Client: The target is an SHSP domain-containing protein from Quercus: MAMENVRRRGIGGRAPSRNHIVEEFVPYSGWTEDVNGRYLLIDLPGFKKEDIKLSIDGSGNMTATGQRQVNEDKMVYFDQSFKLPEKSDADKISGRFEGEILYVTVPKQAVKENVSD

The starting nanobody is: QVQLQESGGGLVQAGGSLRLSCAASGTIYSISLAGWYRQAPGKEREFVATIVRLGNANYADSVKGRFTISRDNAKNTVYLQMNSLKPEDTAVYYCAVVARLSRRSPRRKMYWGQGTQVTVSS

In silico complex, binder last:
Amino acid sequence: MAMENVRRRGIGGRAPSRNHIVEEFVPYSGWTEDVNGRYLLIDLPGFKKEDIKLSIDGSGNMTATGQRQVNEDKMVYFDQSFKLPEKSDADKISGRFEGEILYVTVPKQAVKENVSD
Amino acid sequence: QVQLQESGGGLVQAGGSLRLSCAASGTIYSISLAGWYRQAPGKEREFVATIVRLGNANYADSVKGRFTISRDNAKNTVYLQMNSLKPEDTAVYYCAVVARLSRRSPRRKMYWGQGTQVTVSS
């Protein structure tokens, strides 16, 4: 949401060496779905796989965070949380990073038969 | 309001070690990013290290391999382990955090500590 502010700094301006600037990057992301599962794509231009971590908590939330250096004076970070869709199999969530896009596969829960109380 | 309390600075001989701590207090939902910056007399404040919520760290080239940043999310505390200190590391070290204050607002704010002096003698 603060994408515009980054472009307004006078990087080519003079004189004072700038302090290291830290800015939030809010990645574009979106869900898609097929019969086997749901897929979250997160667009992370300029990030490397080692810059990124993904974690699932016990409340059904998935968090992705990362940071990278943009140039000598500027670093960007992201910290995004996503609610898992209903009936997701959190134990089988996997991630793949390719082409600067994080692909998160969120399988649907297998149907489980429970013995009645 | 978020307040940062730094500790662990002091005078040390070259080759020595120090461990800085930064405890954040106040109303904090999460700390998205935490870091250490330093400012030597007559110089601009410069980046030392940052760490995101899930633990990925980034370092200035001048400190890589000697300094380690870490964090304890349960205590809202950030650490900087500084080894193999050099006179060039002499500076006031500032803790900074980017914090989200409530679950209901996505807005994040940056907070700075008051600084702690690190002096490395020859």
């Amino acid at each position: 949401m603060a994408m515009e502010n980054v472009r307004r700094r006078g990087i080519g301006g003079r004189a004072p060496s700038r302090n290291h600037i830290v800015e939030e990057f809010v990645p574009y992301s979106g869900w898609t779905e097929d019969v086997n599962g749901r897929y979250l794509l997160i667009d992370l231009p300029g990030f490397k796989k080692e810059d990124i971590k993904l974690s699932i908590d016990g409340s059904g939330n998935m968090t992705a965070t990362g940071q990278r250096q943009v140039n000598e004076d500027k670093m960007v970070y992201f910290d995004q949380s996503f609610k898992l869709p209903e009936k997701s199999d959190a134990d089988k969530i996997s991630g793949r990073f390719e082409g600067e896009i994080l692909y998160v596969t969120v399988p649907k829960q297998a149907v489980k038969e429970n013995v009645s109380d | 309001q978020v307040q940062l309390q730094e500790s662990g600075g002091g005078l040390v001989q070259a080759g020595g070690s120090l461990r800085l701590s930064c405890a954040a207090s106040g109303t904090i939902y999460s700390i998205s990013l935490a870091g250490w910056y330093r400012q030597a007399p007559g110089k601009e404040r410069e980046f030392v290290a940052t760490i995101v919520r899930l633990g990925n760290a980034n370092y200035a080239d001048s400190v890589k391999g000697r300094f380690t940043i870490s964090r304890d999310n349960a205590k809202n505390t950030v650490y900087l382990q500084m080894n193999s200190l050099k006179p060039e590391d002499t500076a006031v070290y500032y803790c900074a955090v980017v914090a989200r204050l409530s679950r209901r607002s996505p807005r994040r704010k940056m907070y700075w500590g008051q600084g702690t002096q690190v002096t490395v003698s020859s």

Consultant: Every structure and binding change here is a computed prediction, not a measurement.

Client: Numbering sequentially along each chain, is the binder substitution leucine 33 to alanine harmful or helpful?

Consultant: Harmful, the predictions suggest. In CDR1, Leu33 packs against the target's Val22, Met75 and Tyr77. Alanine yields no reliable pose, probably because a lone methyl cannot fill this hydrophobic patch.

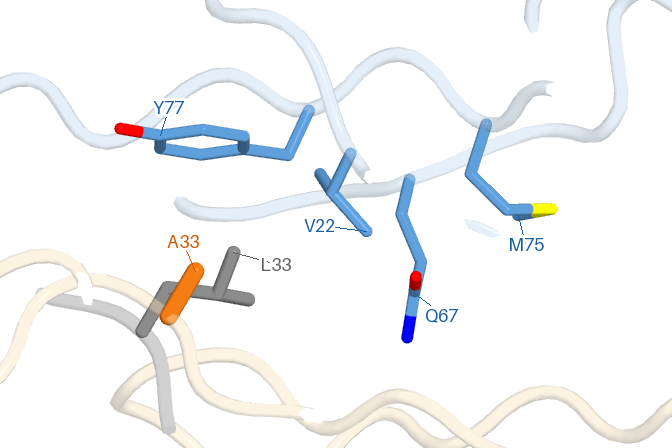
Leucine 33 to alanine near the target's Val22, Met75 and Tyr77, with the old side chain gray, the new one orange and target residues blue. Here and below, any dashes link polar atoms that lie close in one sampled model; a bond that most other predictions lack is treated as absent in the text.

Client: Is serine 32 to asparagine, also in CDR1, better, worse or a tie?

Consultant: A predicted tie. Serine rests against the target's Asp79, and asparagine adds a hydrogen bond to it. But the pose shifts and other contacts go, including binder Arg108's salt bridge to Asp79, which may cancel the gain.

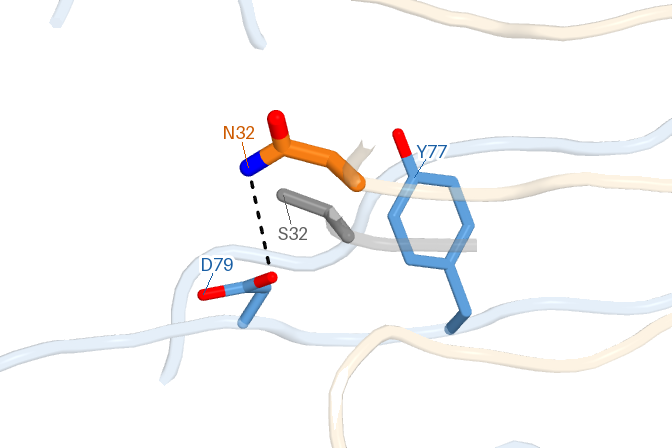
Serine 32 to asparagine beside the target's Tyr77 and Asp79.

Client: Would leucine 33 to arginine hurt the binder's grip?

Consultant: Yes, predicted binding weakens sharply, and no dependable pose emerges. A long, charged side chain seems ill suited to the target's nonpolar Val22, Met75 and Tyr77 patch, where leucine fits.

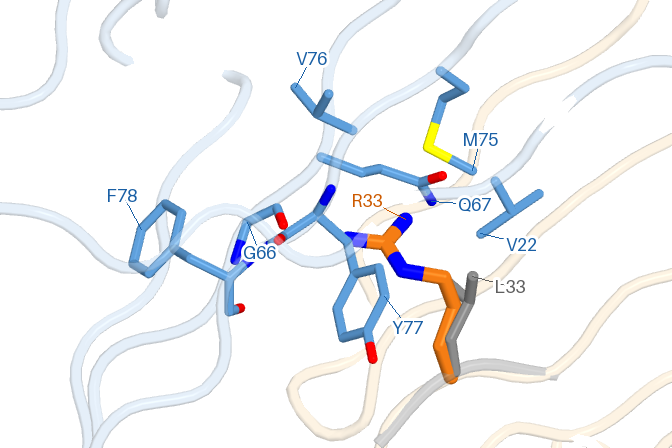
Leucine 33 to arginine, laid onto the template's pose near the target's Val22, Met75 and Tyr77.

Client: Does leucine 54 to isoleucine harm or help?

Consultant: It does considerable harm in the predictions. This CDR2 leucine lies across the target's strand residues Lys53, Leu54, Ser55, Thr63 and Thr65. Isoleucine is similarly hydrophobic but branches nearer the backbone, and its placement is uncertain, so shape appears to matter.

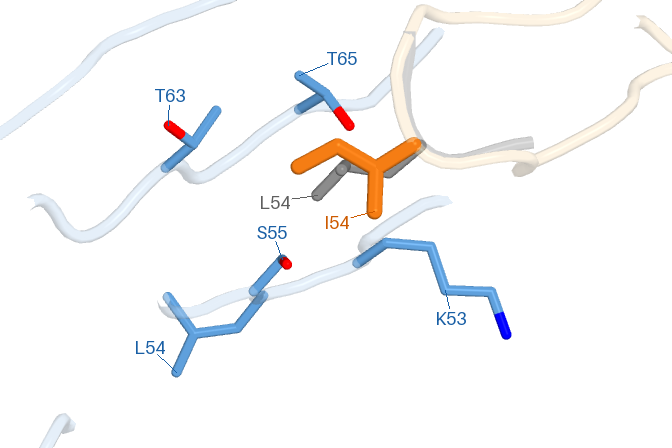
Leucine 54 to isoleucine by the target's Lys53, Leu54, Ser55, Thr63 and Thr65.

Client: How would you tag arginine 53 to proline?

Consultant: Far worse, as modelled. Arg53, in CDR2, forms a salt bridge with the target's Asp79. Proline has no charge and constrains the backbone, and either could explain why the variant has no convincing pose.

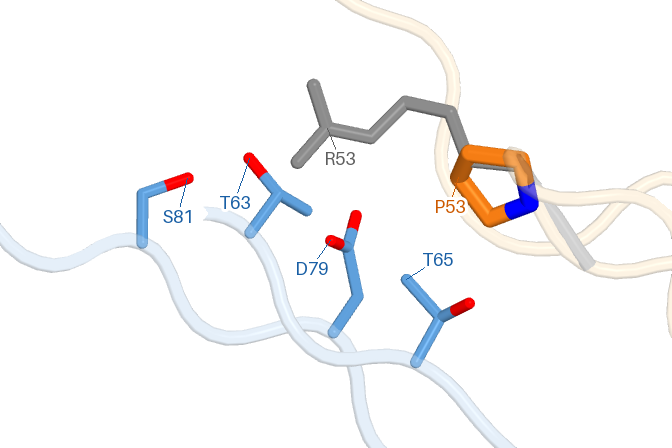
Arginine 53 to proline near the target's Asp79 and Ser81.

Client: Would asparagine 56 to arginine loosen the hold?

Consultant: Yes, it is expected to loosen it greatly. Asn56, in CDR2, hydrogen bonds to the target's backbone at Glu50 and Asp51, touches Lys53, and bonds to Gln67 through its own backbone. Arginine leaves the pose unresolved and may be too large for the space.

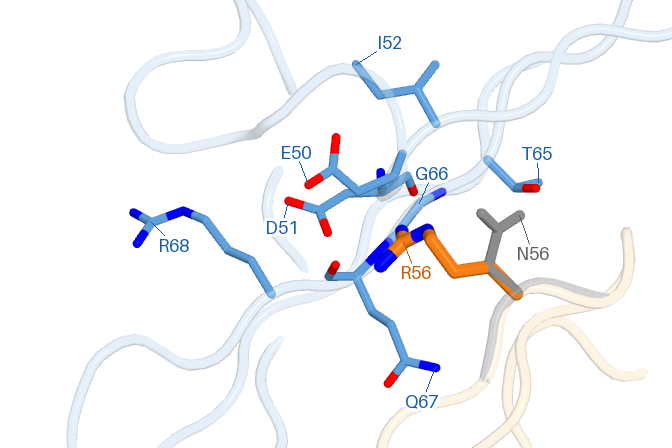
Asparagine 56 to arginine, laid onto the template's pose near the target's Glu50, Asp51 and Gln67.

Client: Is arginine 53 to histidine harmful or helpful?

Consultant: Very harmful, by prediction, with no trustworthy pose. Histidine is shorter and mostly neutral. Together with proline, it suggests that pairing with the target's Asp79 takes arginine's reach and charge.

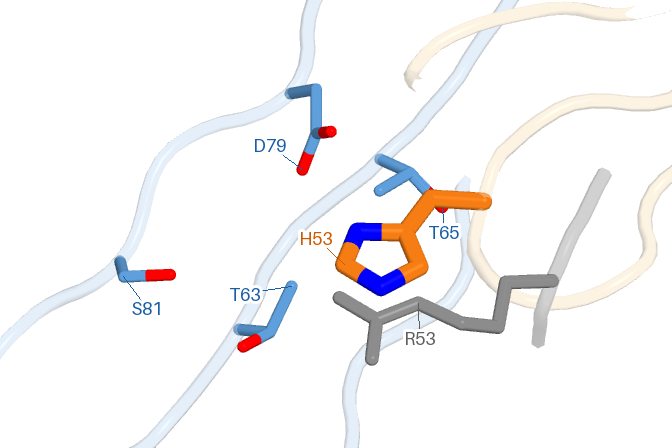
Arginine 53 to histidine near the target's Asp79 and Ser81.

Client: Better, worse or tied for leucine 54 to methionine?

Consultant: Much worse, computationally, and the binder cannot be placed with confidence. A flexible, unbranched chain may not reproduce leucine's fit between the target's Lys53 and Thr65.

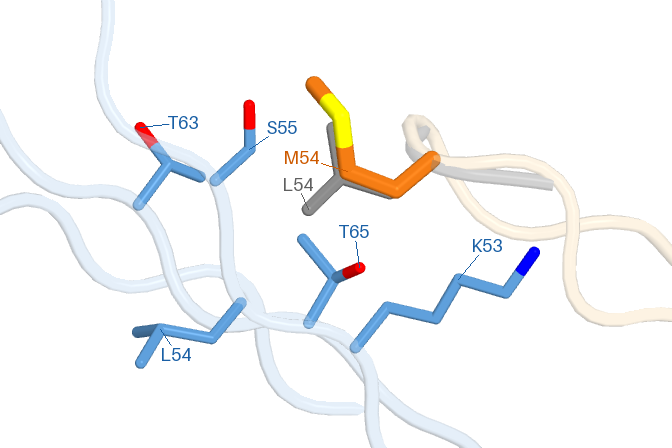
Leucine 54 to methionine, laid onto the template's pose by the target's Lys53, Ser55, Thr63 and Thr65.

Client: Would isoleucine 51 to leucine weaken the grip?

Consultant: Yes, predicted binding falls. Ile51 only grazes the target's Gln67, and leucine gives no reliable pose, so the contacts explain little. Perhaps isoleucine supports CDR2 from within.

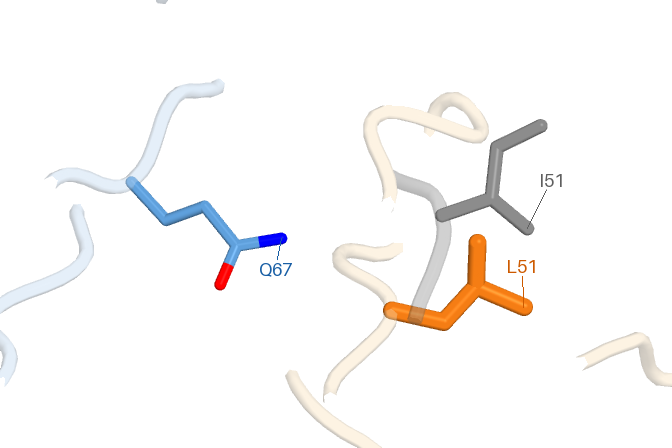
Isoleucine 51 to leucine near the target's Gln67.

Client: Does asparagine 56 to tryptophan help or harm?

Consultant: It harms predicted binding severely, leaving the arrangement uncertain. As with arginine, I suspect too much bulk where asparagine tucks against the target's backbone at Glu50 and Asp51.

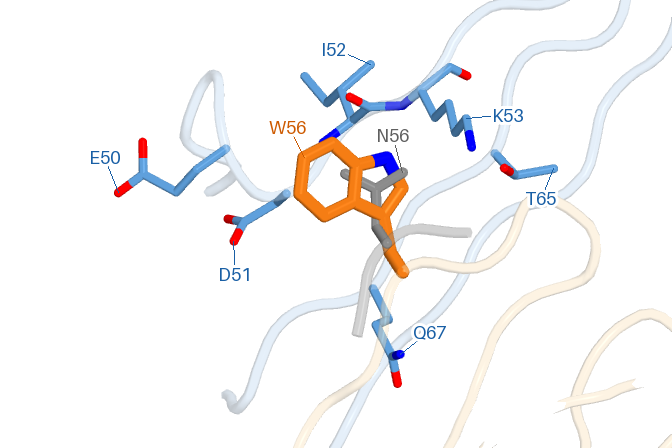
Asparagine 56 to tryptophan among the target's Glu50, Asp51, Lys53 and Gln67.

Client: What tag does valine 52 to arginine get?

Consultant: Far worse, in the predictions. Val52, in CDR2, sits against the target's strand at Thr65, Gly66 and Gln67. Arginine produces no credible pose, plausibly because such a close approach leaves little room for a long side chain.

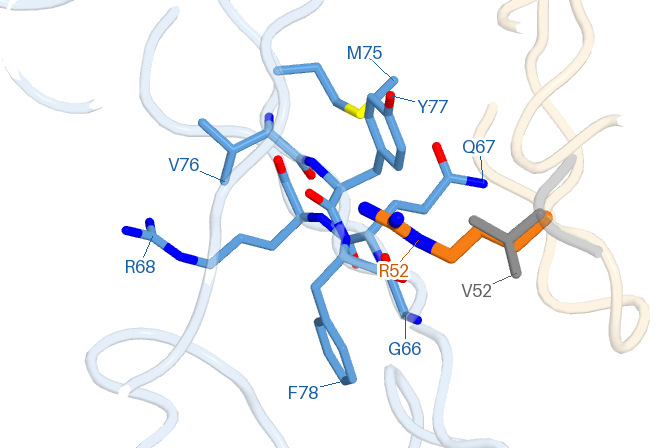
Valine 52 to arginine, laid onto the template's pose near the target's Gly66, Gln67 and Tyr77.

Client: Would isoleucine 51 to tyrosine hurt binding?

Consultant: Yes, heavily, as computed, and the pose is in doubt. Isoleucine's faint touch on the target's Gln67 hardly accounts for that. A large ring might disturb the loop's internal packing more than leucine does.

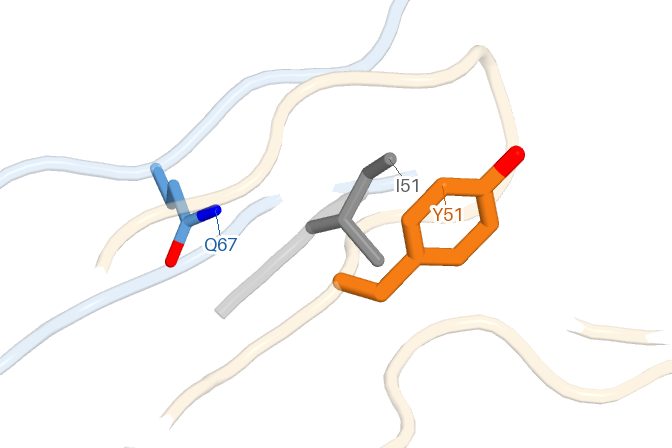
Isoleucine 51 to tyrosine near the target's Gln67.

Client: Is asparagine 56 to serine harmful or helpful?

Consultant: Neither, the predictions suggest, so the template is still the starting design. Serine keeps the backbone hydrogen bond to the target's Gln67 but gives up the contacts with Glu50, Asp51 and Lys53. Those seem dispensable, and staying small appears to matter more.

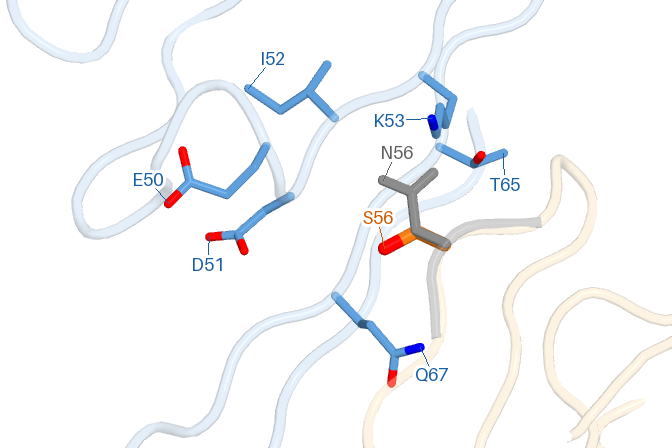
Asparagine 56 to serine among the target's Glu50, Asp51, Lys53 and Gln67.

Client: Is arginine 108 to leucine better, worse or level?

Consultant: Worse, as modelled. From CDR3, Arg108 forms salt bridges with the target's Glu24 and Asp79, hydrogen bonds to Asp79's backbone and leans on Tyr77. Leucine offers no charge or side-chain hydrogen bonds, which likely explains its unsettled pose.

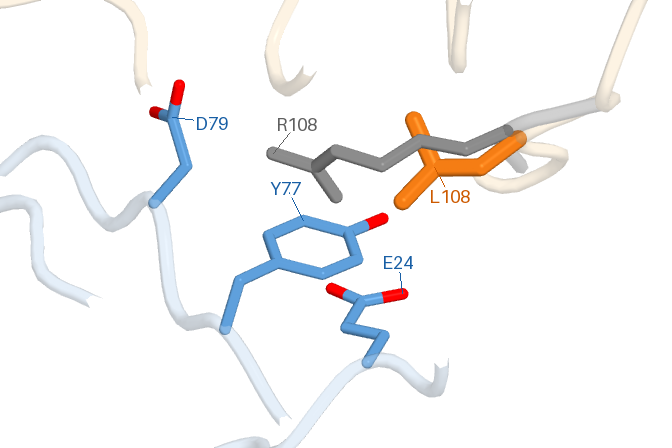
Arginine 108 to leucine, laid onto the template's pose near the target's Glu24, Tyr77 and Asp79.

Client: Would valine 98 to isoleucine hurt the grip?

Consultant: No, it is predicted to improve it, and this variant becomes the template. Both side chains pack from CDR3 against the target's Tyr77, though the pose shifts. Isoleucine's extra carbon may fit more snugly against the ring.

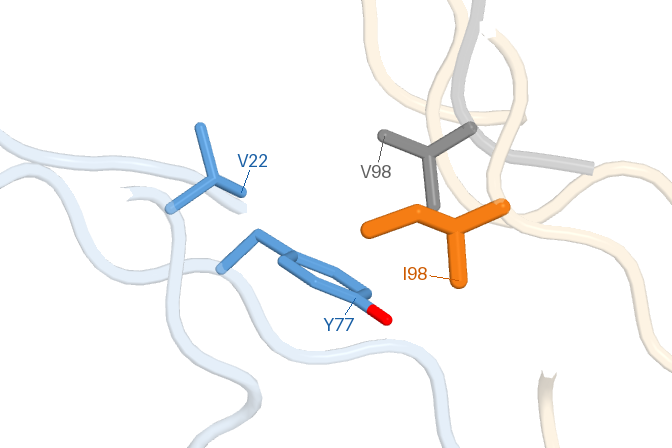
Valine 98 to isoleucine beside the target's Val22 and Tyr77.

Client: On this template, does leucine 54 to methionine harm or help?

Consultant: It is again predicted to do great harm, although this round gives a readable, shifted pose. Methionine keeps the backbone hydrogen bond to the target's Thr65 and most of the packing, but loses touch with the target's Leu54. Binder Asn56 gains a bond to the target's Ile52 backbone. Such small changes hardly explain the drop, though leucine's shape again seems preferred.

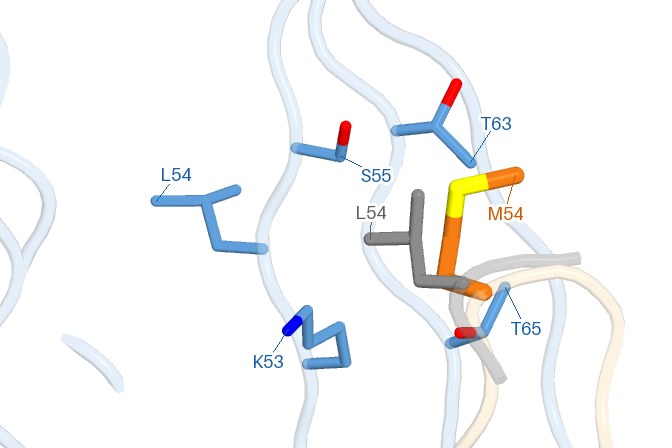
Leucine 54 to methionine by the target's Lys53, Leu54, Ser55, Thr63 and Thr65.

Client: How would you tag methionine 110 to glutamine?

Consultant: Better, by prediction, so Gln110 joins Ile98 in the template. This CDR3 methionine touches the target's Met1, whereas glutamine has no consistent partner, and the pose shifts. The contacts do not explain the gain, though a polar residue may suit a largely exposed position.

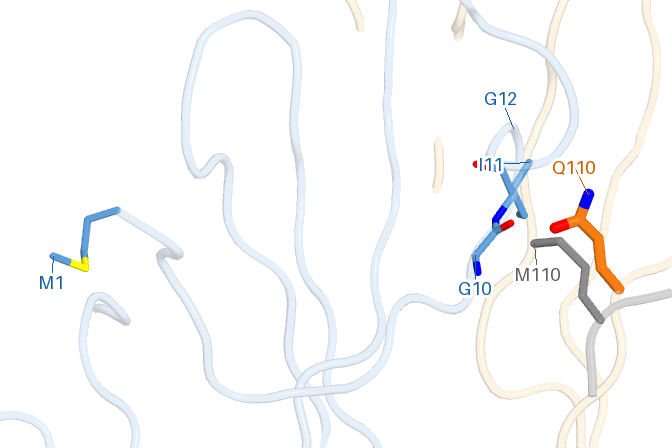
Methionine 110 to glutamine near the target's Met1 and Ile11.

Client: Would serine 32 to lysine weaken the hold?

Consultant: No, predicted binding holds steady, and the template keeps serine. Lysine trades contact with the target's Tyr77 for a salt bridge to Asp79, and binder Glu44 gains one to the target's Arg18. Meanwhile binder Asn56 and Arg108 lose hydrogen bonds to the target's backbone at Glu50 and Asp79, respectively. As with asparagine here, gains and losses seem to balance.

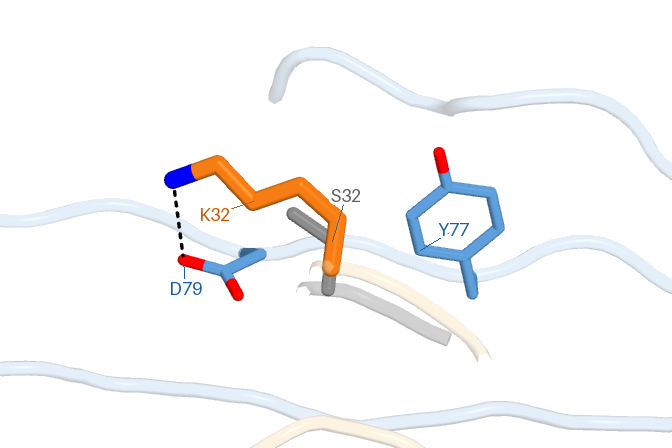
Serine 32 to lysine beside the target's Tyr77 and Asp79.

Client: Is valine 52 to threonine harmful or helpful?

Consultant: Helpful, the predictions suggest, and it is carried forward. Threonine keeps valine's compact shape and its packing on the target's Gly66 and Gln67, while adding a hydrogen bond to Thr65. As the pose shifts, binder Asn56 gains contacts with Thr65 and Gly66 but loses its bond to Glu50, and binder Leu54 loses its backbone bond to Thr65. A small polar group seems to suit this strand.

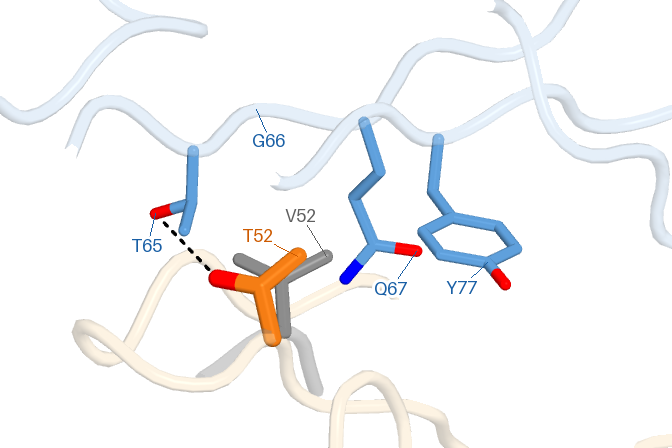
Valine 52 to threonine against the target's Thr65, Gly66 and Gln67.

Client: Which design comes out best overall?

Consultant: The one combining valine 98 to isoleucine, methionine 110 to glutamine and valine 52 to threonine. Its interface is modelled with confidence, and it is predicted to bind far better than the start.

Its sequence is: QVQLQESGGGLVQAGGSLRLSCAASGTIYSISLAGWYRQAPGKEREFVATITRLGNANYADSVKGRFTISRDNAKNTVYLQMNSLKPEDTAVYYCAVIARLSRRSPRRKQYWGQGTQVTVSS

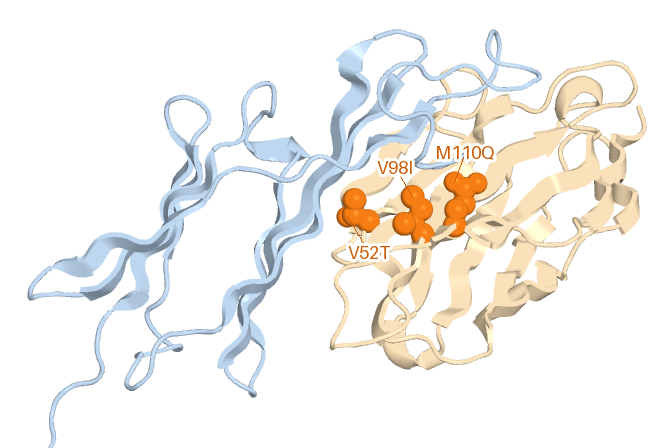
The final complex, with the target pale blue, the binder pale orange and the substituted side chains as orange spheres.

Client: So what does this target want from a binder?

Consultant: The predictions favor a close-fitting CDR2 along the target's strands, with leucine at binder position 54, threonine at 52, a small polar residue such as asparagine or serine at 56, and isoleucine behind them at 51. Binder Thr50 and Asn58 add hydrogen bonds to the target's Gln67 and Gln69, though neither is varied here.

They also favor hydrophobic Leu33 and Ile98 against the target's Tyr77, with Arg53 and Arg108 meeting its acidic Asp79 and, for Arg108, Glu24. Binder position 110 does better with glutamine than methionine, while 32 tolerates asparagine or lysine without gain.

The changes to avoid are bulk at binder positions 52 or 56, shrinking or charging 33, removing either arginine, and even conservative swaps at 51 or 54.